# Reading a nanobody's grip on an acyl carrier protein

The target is an acyl carrier protein from Pseudomonas, a small and markedly acidic helical protein. The binder, a nanobody, covers a patch built mostly from helix faces, with short loop stretches at its edge. The patch is mixed: a few greasy leucines sit among asparagines, acids and a small number of basic residues. A good binder therefore has to bury some oily surface while satisfying the polar groups around it.

The structures and binding effects described here all come from computation on structural models; none was measured in a laboratory.

Target sequence: MNNLESRLRDELAALLCIEPTQLSITAKFDELGVDSLIGLRFSRKVHDLTNIEIDIESVFDYPTLAQLAAFLNTLLNDSDLSAPIAEGTR

Starting nanobody: QVQLVESGGGLVQSGDSLRLSCTASGRTSGINLMGWYRQAPGKRRELVADISVGGLITYADSVKGRFTISRDNTKDTVYLQMNSLKPEDTAVYYCNAQRFVNDDDYWGKGTQVTVSS

Structure prediction before any mutation:
């Protein structure tokens, strides 16, 4: 598990009021009990953590923590020295 | 490569305050997190607090309400204000910086904080 995955797991576990080690990074967000309110709060944490604003559809396309982290890392790699890529243009 | 230099550690009495600082130098662009870990003798290194580029702050439960982390983005410097220090806070405090791209992880040499009762 890489640093981004670990940090996102910690944030989501806090929002769900569970221990990070109990959070499966391969389970779908709805199976973990993420509702729209927790999802909104988590999306804000993602933005606060990475300075990347992701489109709502990206959350549906990457519905596990492992998949979302991998996607975010591709965005971070592409914009390491530049502004985040706007993904909402699809 | 990134170098991290800590300062501000020392020997203090229970109830005292200390302020740690850590300055990053070198290739500092793209650093996503800066923060503090601590390690007491015989224990694992543990997160104390960190702060992200977007201002997301995390504290260990044991320091909430007593410690405050802040970041000066213009100086690539992170601070840890430690109030109401307890003997349990005695440890070597390490500055940490992370770049999520390539999973880069940088550590300072550490600064000793000793709190006597």

Residues are numbered straight along each chain as shown, not by an antibody numbering scheme.

In the starting model, the nanobody's three binding loops share the work. In the first, L33 rests against target residues R7 and L49. In the second, D50 forms a salt bridge with R7, while S52, G54, L56 and T58 line up along D48, L49 and E11. In the third, F100 lies over N3, L4, L49 and L76, with Q98, V101 and D103 beside it. Each mutant below is compared with the template, meaning the best design so far.

## The second loop's leucine and the third loop's tip

If L to S were made at position 56, would you call the result a stronger or weaker binder? In the template, L56 lies against the target's E11, K45, D48 and L49.

Prediction: Weaker. The template stays as it was. S56 touches only D48, although F100 gains contact with T50. The likely reason is size: serine is too short to replace leucine's broad, greasy contact.

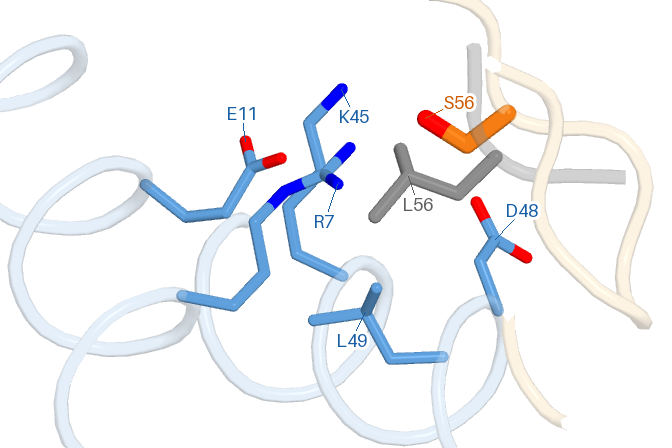
Close-up of L56S, with the old side chain in gray, the new one in orange and the target's R7, E11, K45, D48 and L49 in blue. Throughout, dashed lines are the polar contacts of just the one model drawn; the discussion ignores those that don't recur across predictions.

Is the effect of D to G at position 103 on affinity positive, negative, or null? D103 touches the target's N2 and N3, and its side chain hydrogen-bonds to both the backbone and the side chain of N3.

Prediction: Strongly negative, so the template is unchanged. The mutant has no trustworthy modelled placement, so its contacts can't be read. Glycine has no side chain to make those hydrogen bonds, which probably contributes.

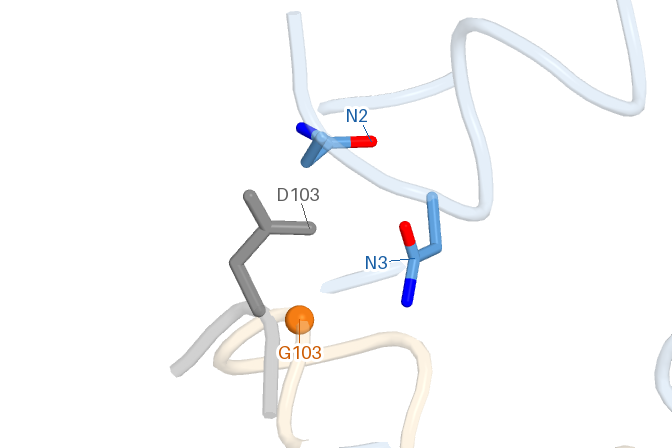
Close-up of D103G beside target residues N2 and N3.

Is binding to the target preserved, improved, or reduced following F to R at position 100? F100 is the greasy center of the third loop, in contact with the target's N3, L4, L49 and L76.

Prediction: Greatly reduced. The template is kept. The model can't settle on a pose for this mutant. A plausible reason is that a charged arginine is a poor substitute for an aromatic ring among leucines.

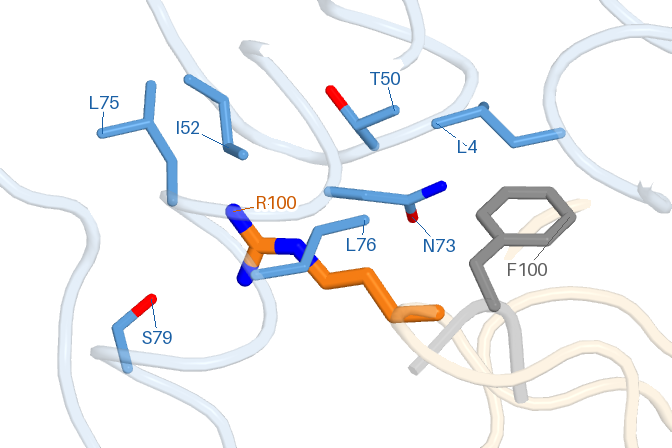
Close-up of F100R laid onto the earlier design's pose, with target residues including L4, T50, L75 and L76.

## The first loop's edge and position 58

If G to H were made at position 30, would the nanobody become a stronger or weaker binder? G30 sits in the first loop and only grazes the target's D80.

Prediction: Neither; it is comparable to before, and the template stays. H30 makes light contact with S79 and D80, while F100 picks up T50 and V101 picks up D80. These small gains bring no clear predicted benefit, perhaps because this edge carries little of the binding.

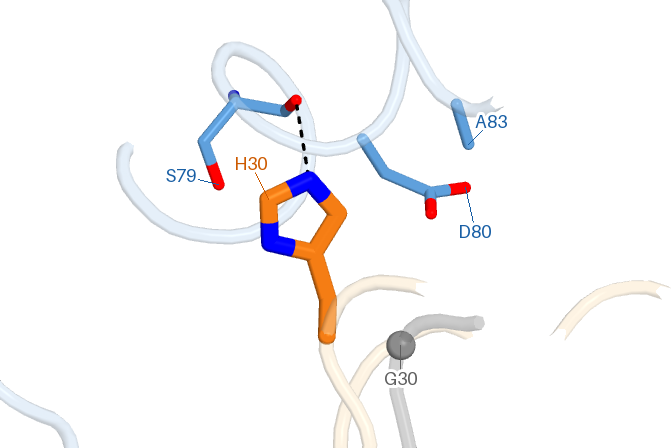
Close-up of G30H near target residues S79, D80 and A83.

Is the effect of T to S at position 58 positive, negative, or null? T58, in the second loop, hydrogen-bonds to the target's R7 and E11.

Prediction: Null, or close to it. The template is retained. S58 only brushes R7 and loses both hydrogen bonds, yet F100 gains contact with T50. That gain may offset the loss, but the contacts alone don't prove it.

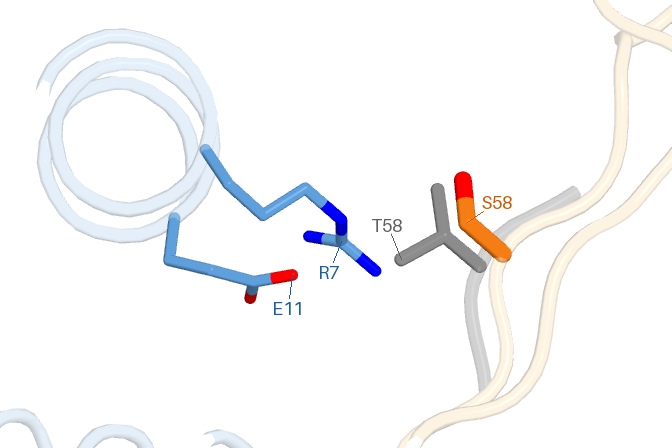
Close-up of T58S with target residues R7 and E11.

Is binding preserved, improved, or reduced when the same T58, with its hydrogen bonds to R7 and E11, is changed from T to I?

Prediction: Greatly reduced, leaving the template in place. No dependable pose emerges. Isoleucine is similar in bulk to threonine but can't hydrogen-bond through its side chain, so an oily group beside charged R7 and E11 is a likely problem.

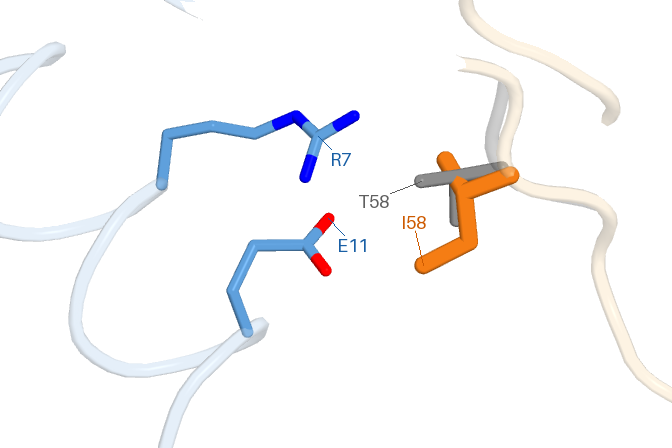
Close-up of T58I laid onto the earlier design's pose, with target residues R7 and E11.

## Across the three loops

If V to A at position 53 and D to Y at position 103 were made together, would the result be a stronger or weaker binder? V53 lightly touches the target's L49, T50 and N51; D103 holds N3 through hydrogen bonds and also contacts N2.

Prediction: Much weaker. Neither mutation is carried forward. The mutant's pose is too uncertain to interpret, and the pair can't be separated. Losing the aspartate's interactions with N3 is one possible cause.

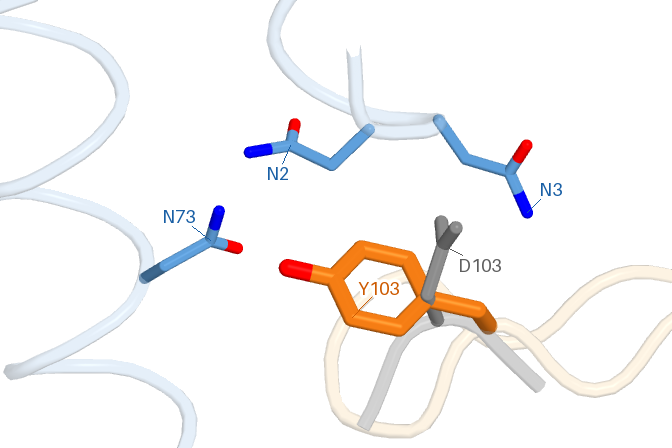
Close-up of D103Y, from the double mutant, with target residues N2, N3 and N73.

Is the effect of S to K at position 29 on affinity positive, negative, or null? S29 is in the first loop and has no lasting contact with the target.

Prediction: Null. The template remains. K29 has no lasting contact either, so the added positive charge finds no steady partner, even on an acidic target.

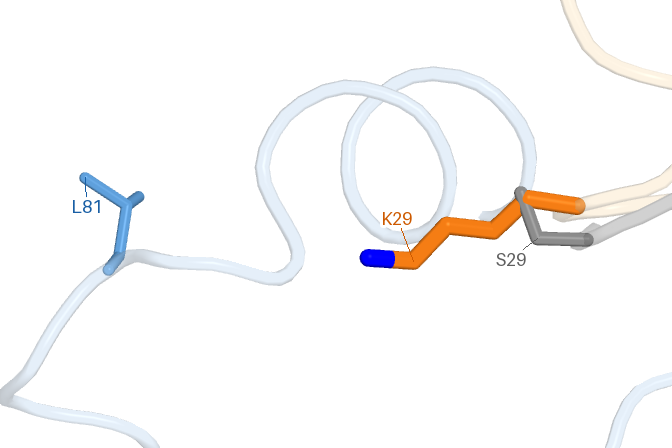
Close-up of S29K, with L81 the target residue drawn.

Is binding preserved, improved, or reduced following D to A at position 103? The aspartate still contacts N2 and N3 and hydrogen-bonds to N3's backbone and side chain.

Prediction: Greatly reduced, and the template stands. The modelled pose is again unreliable. Alanine keeps a small side chain but has no polar group to offer N3, a likely handicap.

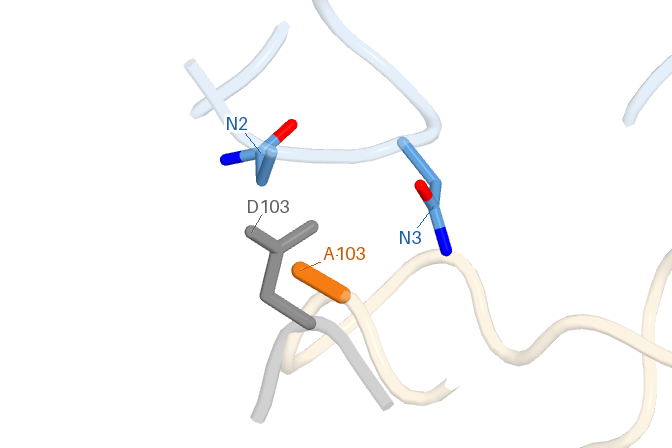
Close-up of D103A with target residues N2 and N3.

If G to A at position 30 and G to R at position 55 were combined, would you expect a stronger or weaker binder? G30 skims the target's D80, and G55, in the second loop, skims D48.

Prediction: Weaker, so both positions stay glycine. Neither new residue can be placed with confidence. The contacts don't explain the loss or show which mutation causes it.

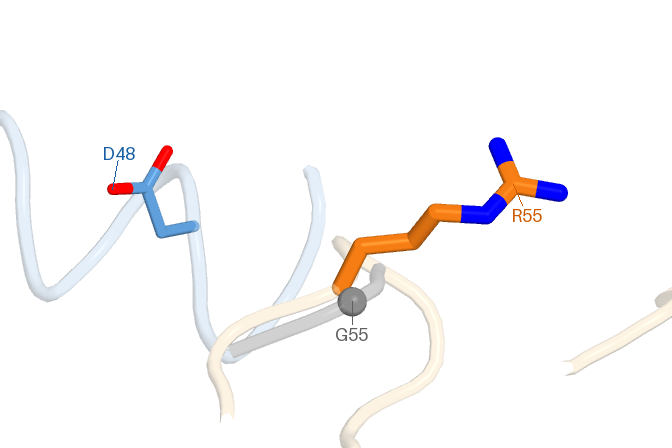
Close-up of G55R, from the double mutant, with target residue D48.

## Returning to positions 58 and 103

Is the effect of T to K at position 58 positive, negative, or null? T58 starts with its hydrogen bonds to the target's R7 and E11.

Prediction: Positive. K58 is carried forward in the new template. It forms a salt bridge with D10 and lies along R7, despite the two like charges being close. The attraction to D10 probably outweighs that repulsion.

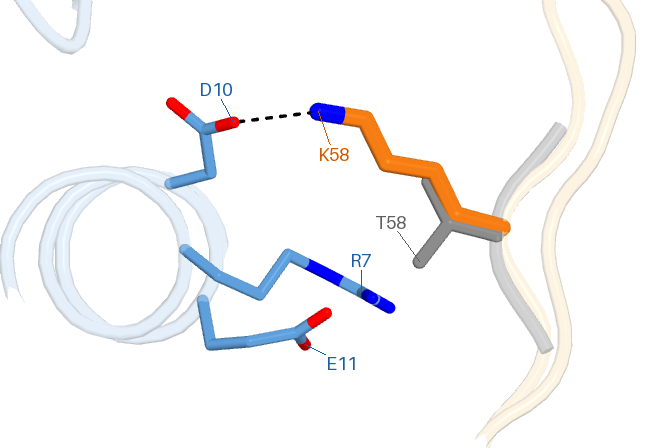
Close-up of T58K with target residues R7, D10 and E11.

Is binding preserved, improved, or reduced following D to Q at position 103? In the K58 template, D103 still contacts N2 and N3, with hydrogen bonds to N3's backbone and side chain.

Prediction: Reduced. D103 stays. Q103 keeps contact with both asparagines and the hydrogen bond to N3's backbone, but loses the one to N3's side chain. That missing bond is a reasonable explanation.

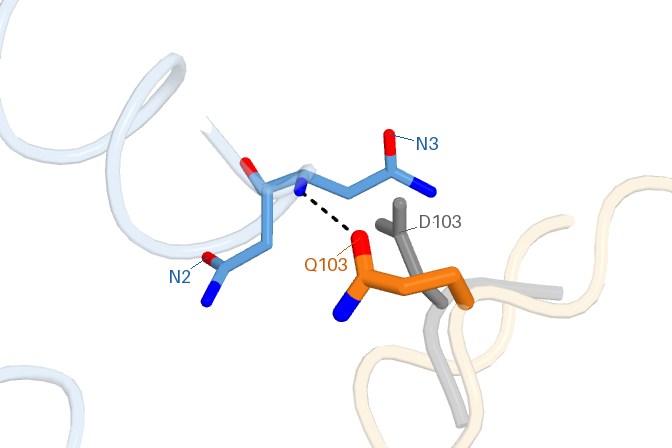
Close-up of D103Q with target residues N2 and N3.

If D to F were made at position 103, replacing the same hydrogen-bonding aspartate, would the binder be stronger or weaker?

Prediction: Much weaker; the template is untouched. F103 touches only N2. Q98 gains a hydrogen bond to N3, but this doesn't rescue the mutant. An aromatic ring can't supply the aspartate's polar contacts.

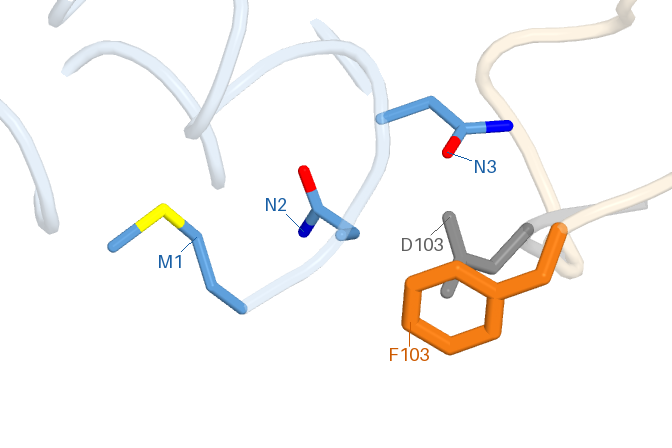
Close-up of D103F with target residues M1, N2 and N3.

## The second loop's serine and the third loop's center

Is the effect of S to T at position 52 positive, negative, or null? S52 lies against the target's L49, and its side chain hydrogen-bonds to the backbone of D48.

Prediction: Strongly negative, so serine is kept. The model offers no firm pose. Threonine can still hydrogen-bond, so its extra bulk in a tight spot is the likelier trouble.

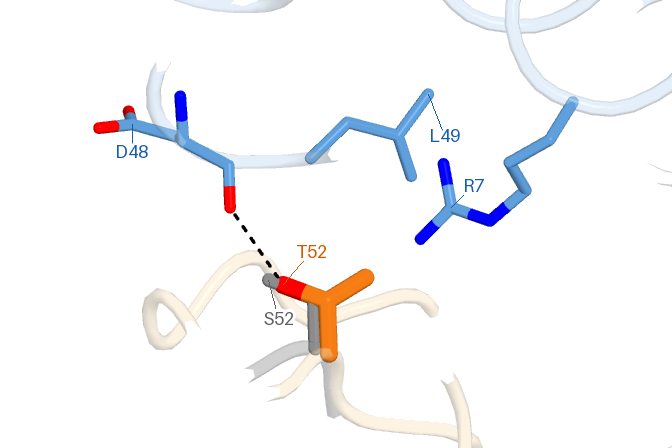
Close-up of S52T with target residues R7, D48 and L49.

Is binding preserved, improved, or reduced following F to Y at position 100? F100 now touches the target's N3, L4, L49, T50 and L76.

Prediction: Greatly reduced, with F100 retained. Y100 keeps every one of those contacts except L49, while V53 gains T50 and Q98 gains a hydrogen bond to N3. The added hydroxyl may sit badly in greasy surroundings, though the contacts alone don't account for so large a drop.

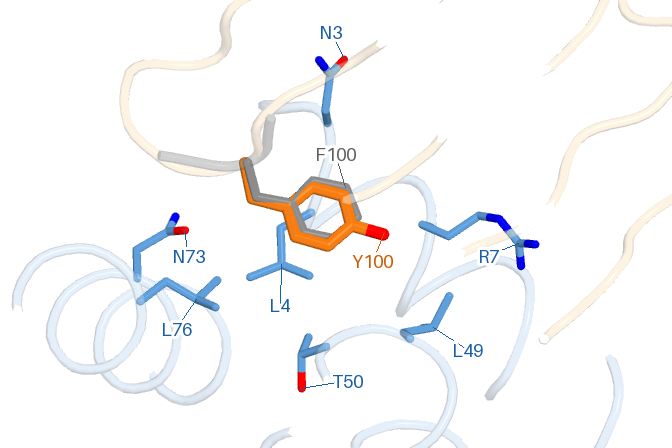
Close-up of F100Y with target residues including N3, L4, L49, T50 and L76.

If D to L were made at position 104, would the result be a stronger or weaker binder? D104, in the third loop, barely reaches the target's N3.

Prediction: Stronger. L104 joins K58 in the new template. It too barely reaches N3, so direct contacts don't explain the gain. Removing a negative charge near an acidic target may help.

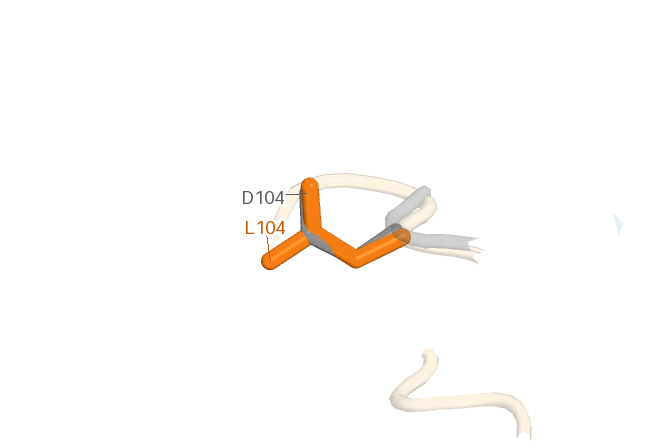
Close-up of D104L, with no target residue near enough to be drawn.

Is the effect of S to Y at position 52 positive, negative, or null? The serine holds D48's backbone and rests on L49.

Prediction: Strongly negative. S52 remains in the template. Y52 hydrogen-bonds to R7 and lies against R7 and L49, but its bond to D48 is gone. Nearby, L33 loses L49, L56 loses E11 and K58 loses its contact along R7. The larger side chain probably disturbs its neighbors.

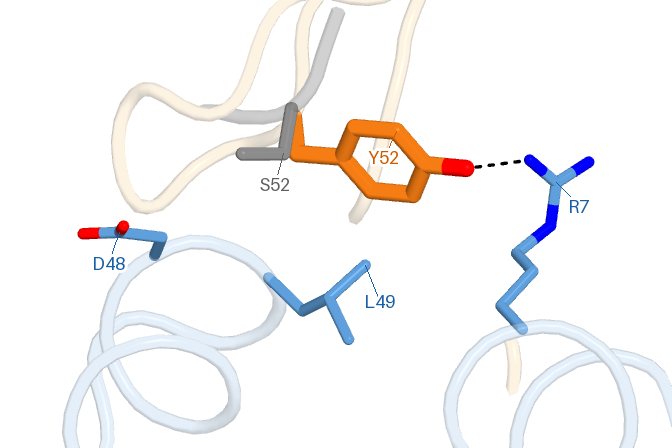
Close-up of S52Y with target residues R7, D48 and L49.

## Leucine 33, lysine 58 and the third loop

Is binding preserved, improved, or reduced when L to S at position 33 is combined with K to M at position 58? L33 touches the target's R7 and L49; K58 contacts R7 and D10 and forms the salt bridge with D10.

Prediction: Greatly reduced, and neither mutation is kept. The nanobody shifts to a different modelled pose, where S33 hydrogen-bonds to R44 and M58 meets S36, L37 and L40. Losing the D10 salt bridge may contribute, but the pair can't be untangled.

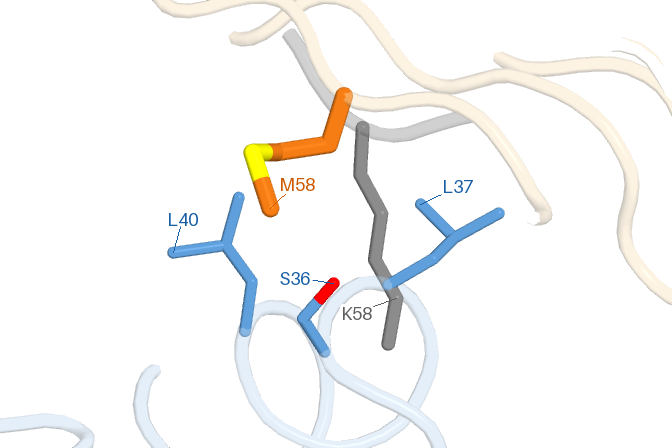
Close-up of K58M, with the old binder laid onto the new pose, near target residues S36, L37 and L40.

If R to N at position 99 and F to W at position 100 were made together, would you call the result a stronger or weaker binder? R99 has no lasting target contact; F100 covers N3, L4, L49, T50 and L76.

Prediction: Stronger, so both mutations are carried forward. W100 covers the same five residues, and N99 still has no lasting contact. S52 gains a hydrogen bond to L49's backbone and V53 gains T50, while L33 loses R7 and L49. Tryptophan's larger aromatic surface may help, but the share due to each mutation is unknown.

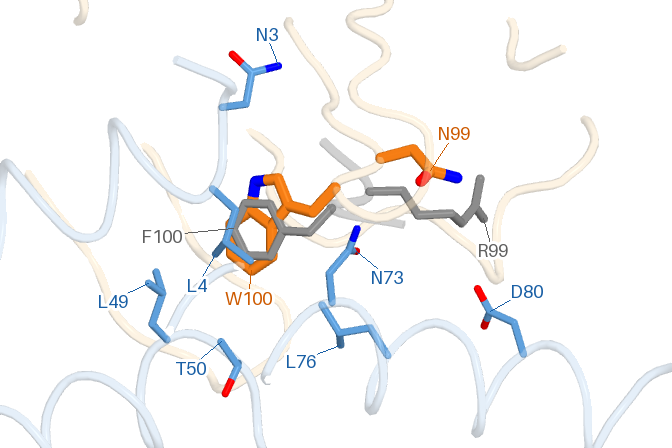
Close-up of F100W and R99N with target residues including N3, L4, L49, T50 and L76.

## The best design

The best design overall carries T58K, D104L, R99N and F100W. It is predicted to bind far better than the starting nanobody.

Final nanobody: QVQLVESGGGLVQSGDSLRLSCTASGRTSGINLMGWYRQAPGKRRELVADISVGGLIKYADSVKGRFTISRDNTKDTVYLQMNSLKPEDTAVYYCNAQNWVNDLDYWGKGTQVTVSS

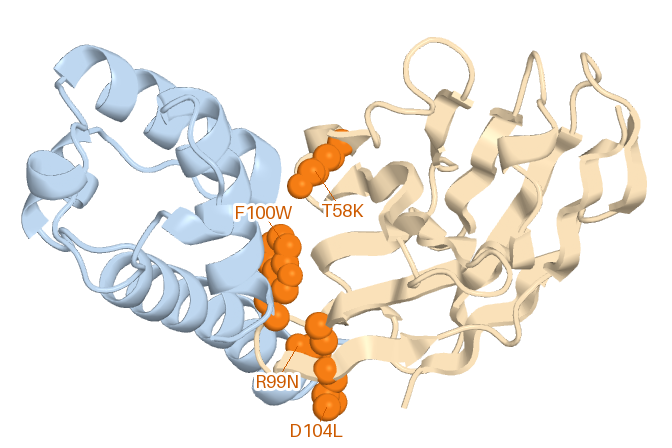
The whole final complex, with the target in pale blue, the binder in pale orange and the side chains that differ from the start shown as orange spheres.

## What this target wants from a binder

The predictions favor a large, greasy aromatic at position 100, set over N3, L4, L49, T50 and L76. Phenylalanine serves and tryptophan looks better, though it was tried only alongside R99N. Arginine and tyrosine are best avoided.

Position 103 favors aspartate, which holds N3 by both backbone and side chain. All the replacements tried there are predicted to weaken binding, with glutamine losing less than glycine, alanine or phenylalanine; tyrosine was tested only with V53A.

In the second loop, position 52 favors a small serine, and both threonine and tyrosine do badly. Position 56 favors leucine's greasy reach over serine. Position 58 favors lysine, which can pair with D10; serine is roughly as good as threonine, while isoleucine is one to avoid. D50 keeps a salt bridge with R7 in the final model, but no replacement was tried.

Away from the center, positions 29 and 30 tolerate single changes with little predicted effect. Leucine is favored over aspartate at 104, for reasons the contacts leave open. Overall, the predictions favor a broad aromatic center, well-matched polar partners around it, and little added bulk where the second loop runs close to the target.